The HTH-type transcriptional repressor NicR presents a binder with a chemically mixed surface. At this largely helical site, aromatic and aliphatic side chains lie among aspartates, glutamates and arginines, so a binder must cover the nonpolar groups while accommodating charges of both signs. The binder here is a nanobody (VHH) of 126 residues.

Target sequence: MPYRARPVRIEHQDPVYVLEEQIGHLLRRAHQRATAVFQSTIGEDNLTPTQYAVLSKLYAHGELSQNHLGRLTAMDPATTMNLIRRLRARDLVATRRDPDDGRRVLLQLTDSGEDLFLRHYGNGFVVSERILEPLDAAEQATLLALLKKLI

Starting nanobody: QVQLQESGGGLVAAGGSLRLSCAASGNFDIMIWSGWYRQAPGKERELVASIAIGGGTKYADSVKGRFTISRDNAKNTVYLAMASLKPEDTAVYYCAADFLYRNPRTGLYERADKYWGQGTQVTVSS

Structure prediction before any mutation:
Amino acid sequence: MPYRARPVRIEHQDPVYVLEEQIGHLLRRAHQRATAVFQSTIGEDNLTPTQYAVLSKLYAHGELSQNHLGRLTAMDPATTMNLIRRLRARDLVATRRDPDDGRRVLLQLTDSGEDLFLRHYGNGFVVSERILEPLDAAEQATLLALLKKLI
Amino acid sequence: QVQLQESGGGLVAAGGSLRLSCAASGNFDIMIWSGWYRQAPGKERELVASIAIGGGTKYADSVKGRFTISRDNAKNTVYLAMASLKPEDTAVYYCAADFLYRNPRTGLYERADKYWGQGTQVTVSS
């Protein structure tokens, strides 16, 4: 039974894959940090970062179609529908048919949803502040600018 | 501790106008919600108009199109412009507001209990 080819190595700068230096891995680790910070700051009300983002967009716009909300929060239609169903079950979001287009569903915050978002209004900024805390002000501005180029 | 100082009430003829003001002062970081309630004799206190941080407004059906709530964030002051007043608008009007303060121990914003003004009388004569 052979076997393997005999390796012959010449000492060169062969590229070595180091996972910890790869942009995809770094982004995944940074996202894990961001999620942990969110959970320790806002998570006690059983909100996920995506649920909070949905509440914030409905608060800012008042009423949105489901498709428009999905675009604003970078979610596909199925993910958006499932998230809305969970928020409705908590009485945080209300739905109605669009009177001008019966195929569209319009979404808005309930009074409870608005209250929950407003209870954490300042804490959304605290989450961002804590995520970025290891960086000085110039580094924070640079990081945000560079990330915006990548999305 | 926070105080809400109301002004602008009084007697006005039907069809007239008034502008109520409510200035917030004291120890708080963010006024996140404010509103005007009214209570007529023998009735329950009802929300007339509210405005949240970011500018979202809500109105009771009985005042839509006649009353306008607004706020000046720099002065922490809330206004209720009342036009086309009717005798049924006669009531004591109360300012209310919700505040956040940043807890220095936790670094988190916490909501205080709702604060109330002492009320100002609005009387609309027929």
């Amino acid at each position: 039974m052979p076997y393997r080819a005999r390796p012959v190595r010449i000492e060169h700068q062969d590229p070595v894959y180091v996972l910890e230096e790869q942009i995809g891995h770094l982004l995944r680790r940074a996202h894990q940090r961001a999620t942990a910070v969110f959970q320790s700051t806002i998570g006690e009300d059983n909100l996920t970062p995506t649920q909070y983002a949905v509440l914030s967009k409905l608060y800012a716009h008042g009423e949105l179609s489901q498709n428009h909300l999905g675009r604003l929060t970078a979610m596909d239609p199925a993910t958006t529908m499932n998230l809305i169903r969970r928020l409705r079950a908590r009485d945080l979001v209300a739905t109605r048919r669009d009177p001008d287009d019966g195929r569209r569903v319009l979404l808005q915050l309930t009074d409870s949803g608005e209250d929950l978002f407003l209870r954490h209004y300042g804490n959304g900024f605290v989450v961002s502040e804590r995520i970025l805390e290891p960086l000085d002000a110039a580094e924070q501005a640079t990081l945000l600018a560079l990330l915006k180029k990548l999305i | 501790q926070v105080q809400l100082q109301e002004s602008g009430g009084g007697l006005v003829a039907a069809g007239g106008s008034l502008r109520l003001s409510c200035a917030a002062s004291g120890n708080f970081d963010i006024m996140i919600w404010s509103g005007w309630y009214r209570q007529a004799p023998g009735k329950e206190r009802e929300l007339v108009a509210s405005i949240a941080i970011g500018g979202g407004t809500k109105y009771a059906d009985s005042v839509k199109g006649r009353f306008t709530i607004s706020r000046d964030n720099a002065k922490n002051t809330v206004y209720l412009a009342m036009a086309s007043l009717k005798p049924e608008d006669t009531a004591v009007y109360y300012c209310a507001a919700d505040f956040l303060y940043r807890n220095p121990r936790t670094g988190l914003y916490e909501r205080a209990d709702k604060y109330w003004g002492q009320g100002t009388q609005v009387t609309v004569s027929s």

All structures and binding outcomes are computed, reflecting the predicted quality of the interface, and none has experimental support. Residues are numbered sequentially along each chain, not by an antibody scheme. Each mutant is made from the current lead, the best design so far, and compared with it.

## Y109L in CDR3

In the prediction, Y109L seems to hurt binding severely. Binder Tyr109 rests against target Gly122 and Val126 and makes a backbone hydrogen bond to Asn123. With leucine, the nanobody cannot be placed reliably on the target, so the new contacts are unknown. The aromatic ring may help to seat the loop.

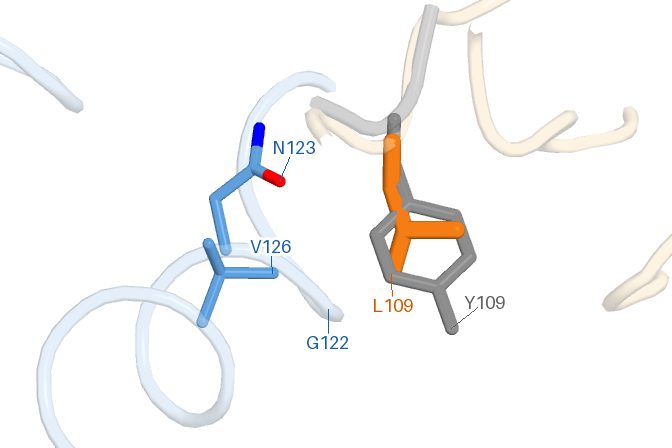
Y109L near target Gly122, Asn123 and Val126, with the old side chain in gray, the new one in orange and target residues in blue. Here and below, any dashes link polar atoms that lie close in one sampled model; the text counts only contacts that most of the models share.

## R111Y in CDR3

The R111Y mutant is predicted to bind about as tightly as the current lead and is not kept. Binder Arg111 forms a salt bridge with target Asp115 but also lies near the positive charge of target Arg119. Tyrosine packs against Arg119 instead, removing an attraction and a repulsion that may roughly cancel.

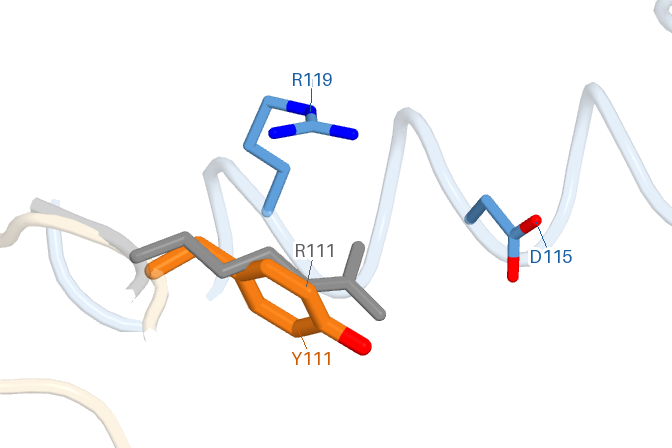
R111Y beside target Asp115 and Arg119.

## R111N in CDR3

Per the model, R111N probably does not alter affinity, and arginine stays. Asparagine also gives up the bridge to target Asp115 and lies against Arg119. That two neutral residues of very different size behave alike suggests that the charge here brings little net benefit.

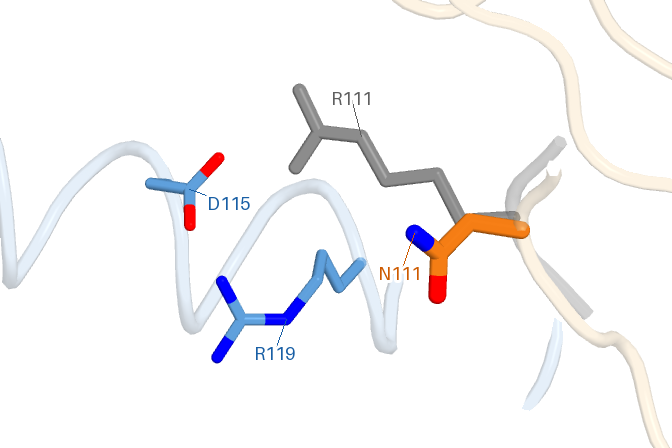
R111N with target Asp115 and Arg119.

## I53V in CDR2

With I53V, predicted binding holds steady. Like binder Ile53, valine makes a backbone hydrogen bond to target Tyr59 and contacts Tyr121. The extra carbon of isoleucine appears dispensable, although the current lead retains it.

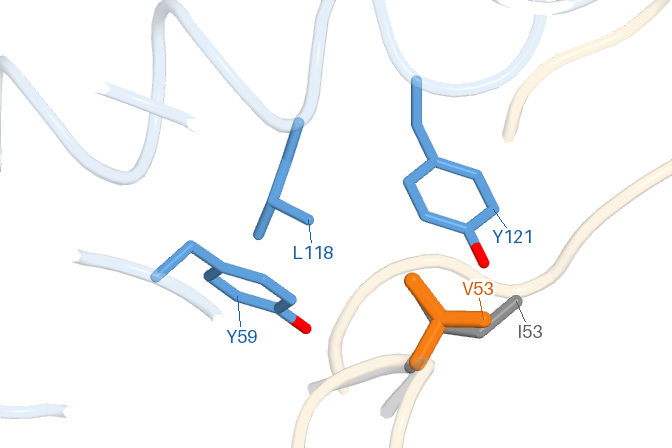
I53V among target Tyr59, Leu118 and Tyr121.

## L108I in CDR3

One would expect the L108I mutant to bind more tightly than the current lead. Binder Leu108 contacts target Asn123, whereas isoleucine lies against Thr41 and Arg130. Moving the branch closer to the backbone may direct the side chain toward better nonpolar partners, such as the threonine methyl group and the arginine's aliphatic stem. L108I is carried forward.

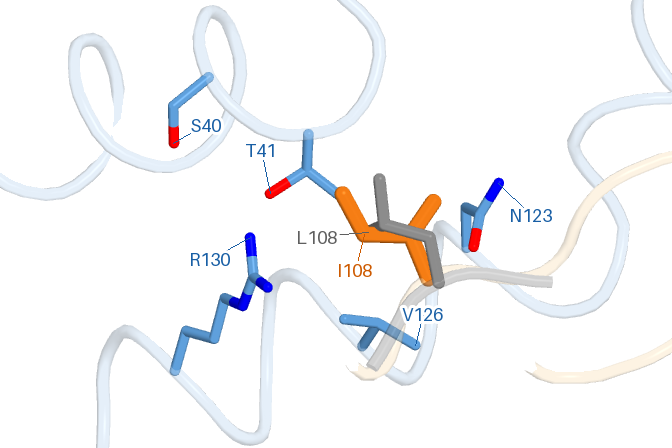
L108I with target Thr41, Asn123 and Arg130 among the surrounding residues.

## Y109T in CDR3

In the modelled complex, Y109T is a strongly affinity-reducing substitution. Binder Tyr109 now covers target Gly122, Asn123 and Val126, and still makes its backbone hydrogen bond. The threonine mutant yields no dependable bound arrangement. A short side chain, even one bearing a hydroxyl, probably cannot replace the ring's broad surface.

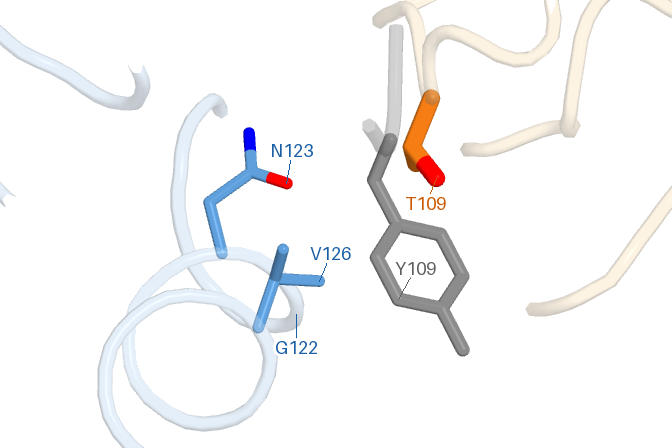
Y109T laid onto the earlier design's pose, with target Gly122, Asn123 and Val126.

## I108S in CDR3

I108S seems to weaken predicted binding. Serine forms a hydrogen bond to target Arg130, but the packing of binder Ile108 against Thr41 and Arg130 disappears. A polar contact that must compete with water is apparently a poor exchange for nonpolar packing here, and isoleucine remains.

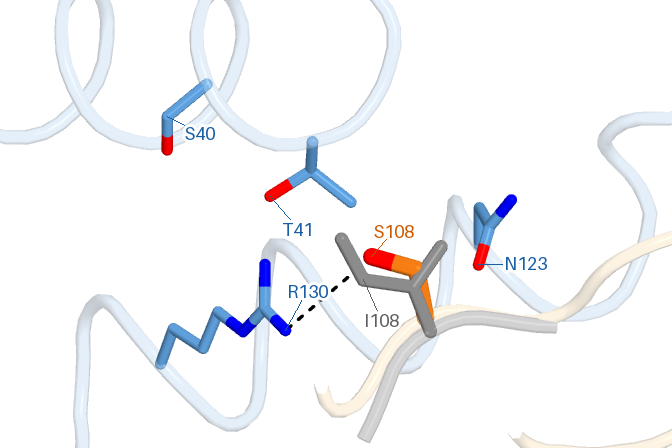
I108S near target Ser40, Thr41, Asn123 and Arg130.

## Y109W in CDR3

The Y109W mutant is computed to bind far less tightly than the current lead. Tryptophan preserves the contacts with target Gly122 and Asn123, including the backbone hydrogen bond, but loses Val126. Aromatic character alone thus seems insufficient, perhaps because the larger indole cannot lie as tyrosine does along this helix.

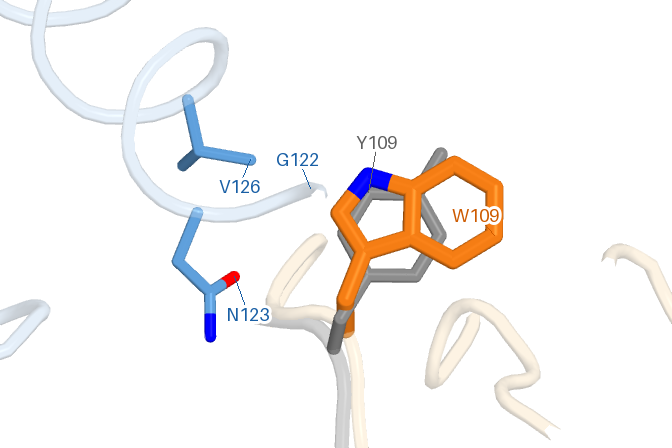
Y109W against target Gly122, Asn123 and Val126.

## G54F in CDR2

According to the model, G54F probably lowers affinity sharply. Binder Gly54 only grazes target Tyr59. Phenylalanine packs against both Tyr59 and Tyr121, and binder Ile30 also gains contact with target Tyr121. These added contacts do not explain the loss. The loop may need the small size or backbone freedom of glycine.

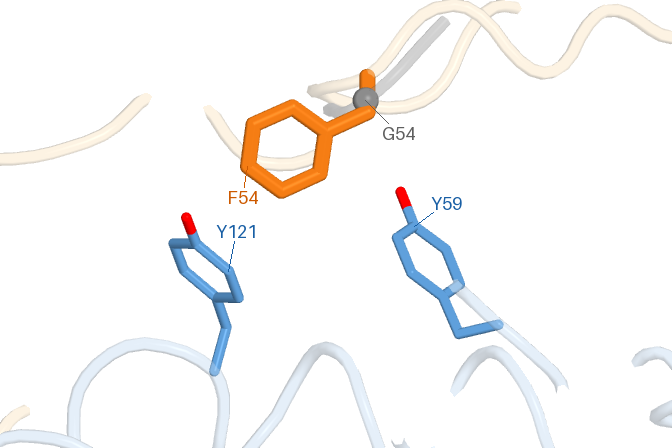
G54F beside target Tyr59 and Tyr121.

## I53P in CDR2

For I53P, modelled binding deteriorates. Proline contacts target Tyr59, Leu118 and Tyr121, but the backbone hydrogen bond from binder position 53 to Tyr59 is gone. Proline has no amide hydrogen and constrains the backbone, either of which could account for this. Binder Arg111 also loses both its packing and its charge repulsion with target Arg119.

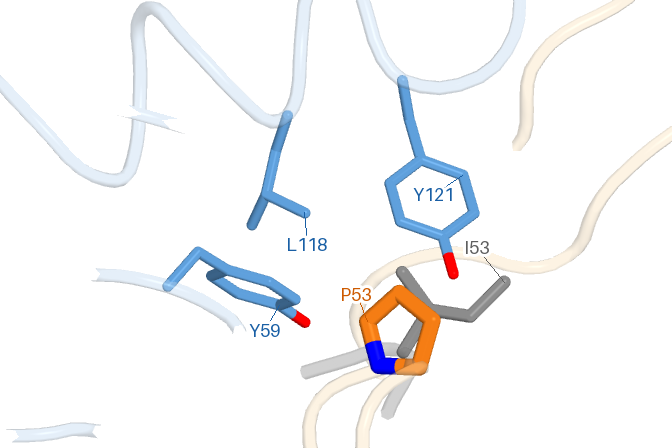
I53P with target Tyr59, Leu118 and Tyr121.

## Y109L in the L108I background

With Ile108 in place, Y109L is expected to bind more weakly than the current lead. This time the complex can be modelled, and leucine keeps the contact with target Gly122 and the backbone hydrogen bond to Asn123. It loses the packing against Asn123 and Val126, while binder Thr106 loses its backbone hydrogen bond to target Arg130. Tyrosine may therefore also support the neighboring stretch of CDR3.

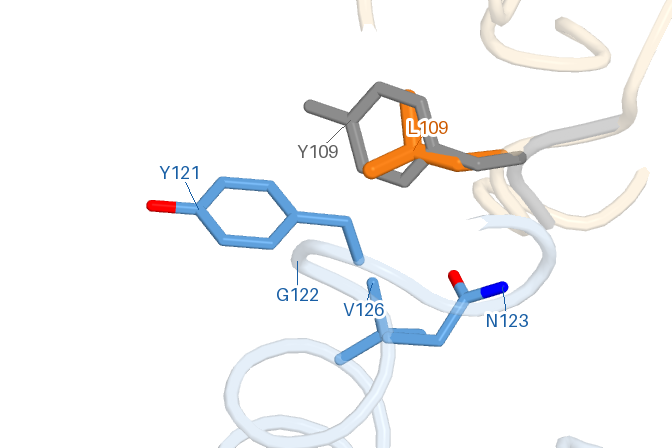
Y109L near target Tyr121, Gly122, Asn123 and Val126.

## L100E in CDR3

For the computed complex, L100E is an affinity-reducing substitution. Binder Leu100 rests on target Arg119, whereas glutamate contacts Tyr121 and hydrogen-bonds to the backbone of Tyr121 and Gly122. Binder Ile30 gains contact with target Tyr121, and binder Arg111 stops packing against target Arg119. The new bonds may not repay the cost of stripping water from a carboxylate.

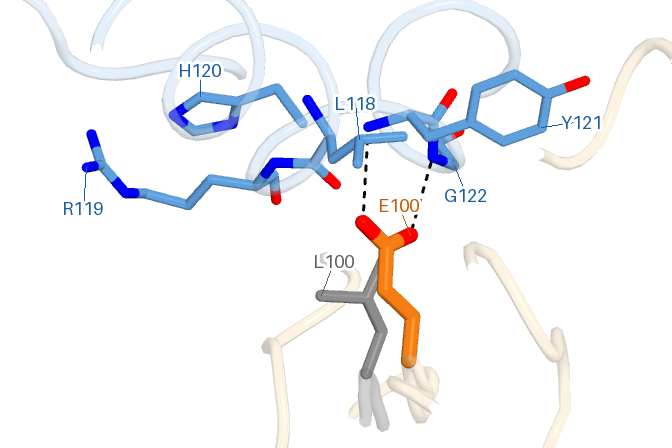
L100E alongside the target segment from Leu118 to Gly122.

## I32L in CDR1

I32L seems to do considerable harm to predicted binding. Binder Ile32 contacts target Leu118, and leucine reaches Tyr121 as well. Binder Arg111 also no longer sits close to the like charge of target Arg119. Both changes look favorable, so the contacts leave the result unexplained. One possibility is that leucine's more distant branch crowds the interface.

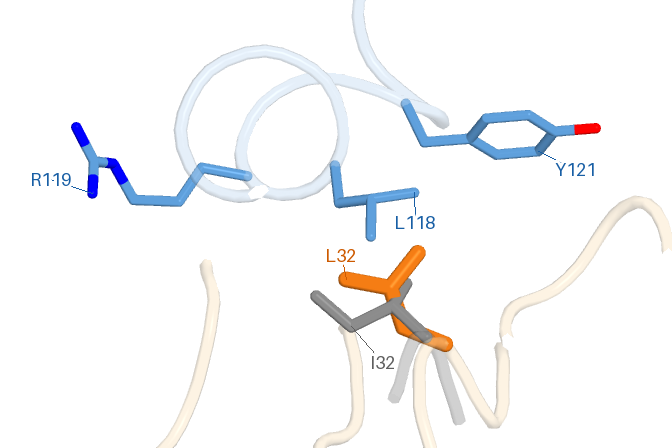
I32L near target Leu118, Arg119 and Tyr121.

## L100Y in CDR3

The L100Y mutant is predicted to bind much less tightly than the current lead. Tyrosine keeps the contact with target Arg119 and adds hydrogen bonds to the backbone of Leu118, Arg119 and His120. As with glutamate, binder Arg111 loses its packing against target Arg119. Both replacements bring a polar group to the target backbone, suggesting that nonpolar leucine suits this position better.

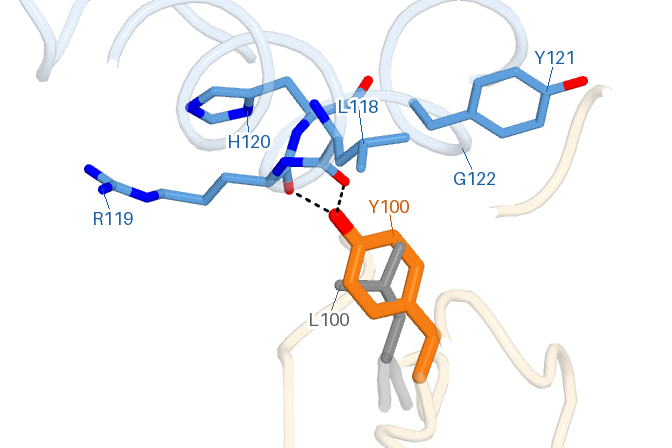
L100Y alongside target residues Leu118 through Gly122.

## G56R in CDR2

Per the model, G56R probably boosts affinity. Binder Gly56 has no consistent contact with the target, while arginine extends to lie against target Tyr59 and Glu114. Its long side chain plausibly covers unused surface, and its positive charge should suit the acidic neighborhood. G56R joins L108I in the current lead.

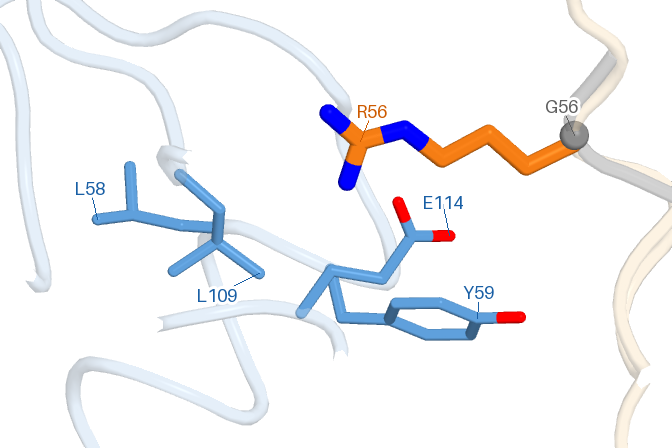
G56R with target Leu58, Tyr59, Leu109 and Glu114.

## I53P in the G56R/L108I background

With I53P in this background, predicted binding deteriorates badly. Proline contacts target Leu118 and Tyr121 and again forfeits the backbone hydrogen bond to Tyr59, now without packing against that residue. Binder Arg56 also loses its contact with target Glu114, which suggests that the disturbance spreads along CDR2.

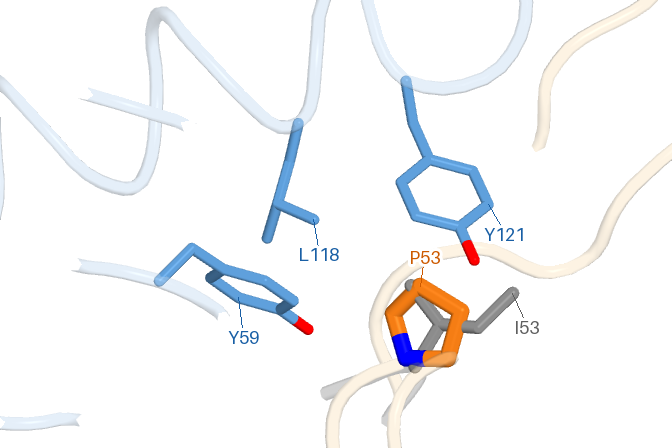
I53P beside target Tyr59, Leu118 and Tyr121.

## A52P in CDR2

One would expect the A52P mutant to bind about as tightly as the current lead. Binder Ala52 makes only glancing contact with target Tyr59, Glu114 and Leu118. Proline settles against Leu118, but binder Arg56 no longer packs against target Glu114. The gain and loss may offset each other, and alanine is retained.

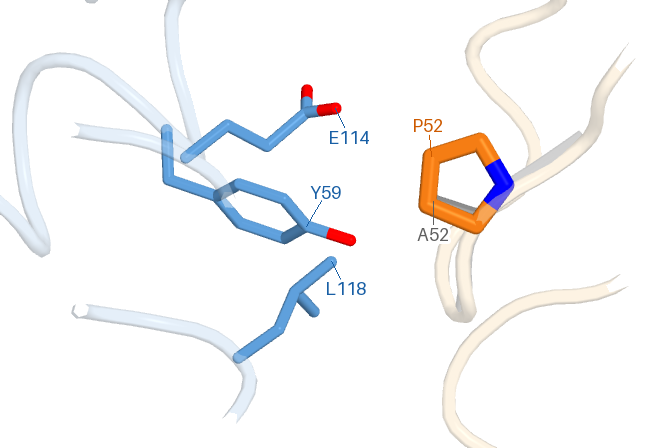
A52P among target Tyr59, Glu114 and Leu118.

## I32V in CDR1

In the modelled complex, I32V is an affinity-enhancing substitution. Where binder Ile32 packs against target Leu118, valine only brushes Leu118 and Tyr121, and the adjacent binder Trp33 now rests on Leu118. The smaller side chain may make room for the tryptophan, a reading consistent with the crowding proposed for leucine. I32V is kept.

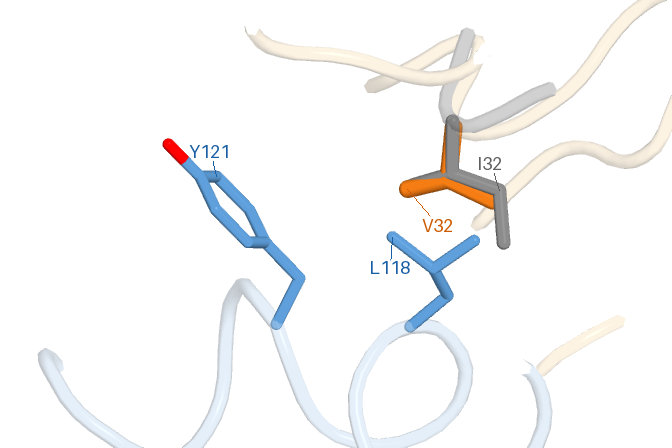
I32V near target Leu118 and Tyr121.

## The resulting interface

The best design overall is I32V/G56R/L108I. It is predicted to bind far better than the starting nanobody, with moderate confidence in the modelled interface.

Final sequence: QVQLQESGGGLVAAGGSLRLSCAASGNFDIMVWSGWYRQAPGKERELVASIAIGGRTKYADSVKGRFTISRDNAKNTVYLAMASLKPEDTAVYYCAADFLYRNPRTGIYERADKYWGQGTQVTVSS

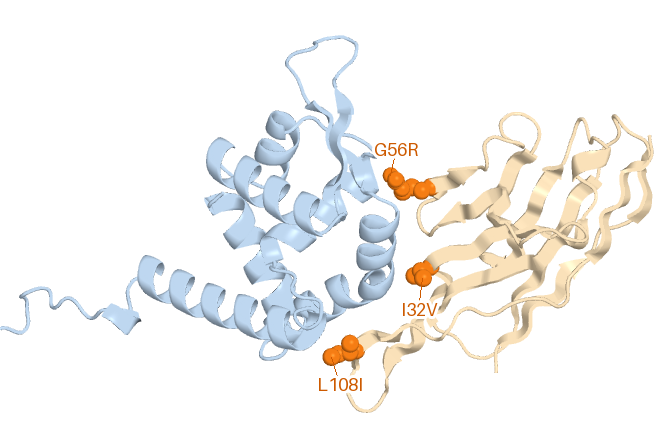
The whole final complex, with the target in pale blue, the binder in pale orange and the side chains that differ from the start as orange spheres.

In CDR3, the predictions favor a close fit of shape. Binder Tyr109 spans target Gly122, Asn123 and Val126, and leucine, threonine and tryptophan all fall short of it. Binder position 108 does best with nonpolar, beta-branched isoleucine against target Thr41 and Arg130, and position 100 with leucine against target Arg119. Binder position 111 tolerates both neutral replacements tried.

In CDR1 and CDR2, they favor a compact valine at binder position 32, with Trp33 and Ala52 meeting target Leu118. Binder position 53 accepts isoleucine or valine, which preserve the backbone hydrogen bond to target Tyr59 and the contact with Tyr121. Glycine is preferred to phenylalanine at binder position 54. Arginine is favored at 56, where in the final design it lies against target Tyr59 and forms a salt bridge with Glu114.

Further salt bridges join binder Lys58 to target Asp111 and Glu114, and binder Arg102 to target Glu129, while binder Thr106 makes a backbone hydrogen bond to target Arg130. These appear in both the starting and final designs, but no substitution tests them directly.

The predictions argue against proline at binder position 53, leucine at 32, bulk at 54, polar replacements at 100 and 108, and giving up Tyr109. Extra contacts or hydrogen bonds are no assurance of tighter predicted binding. The favored design fits its nonpolar side chains to the target's helices without crowding them and sets positive charge opposite the acidic residues.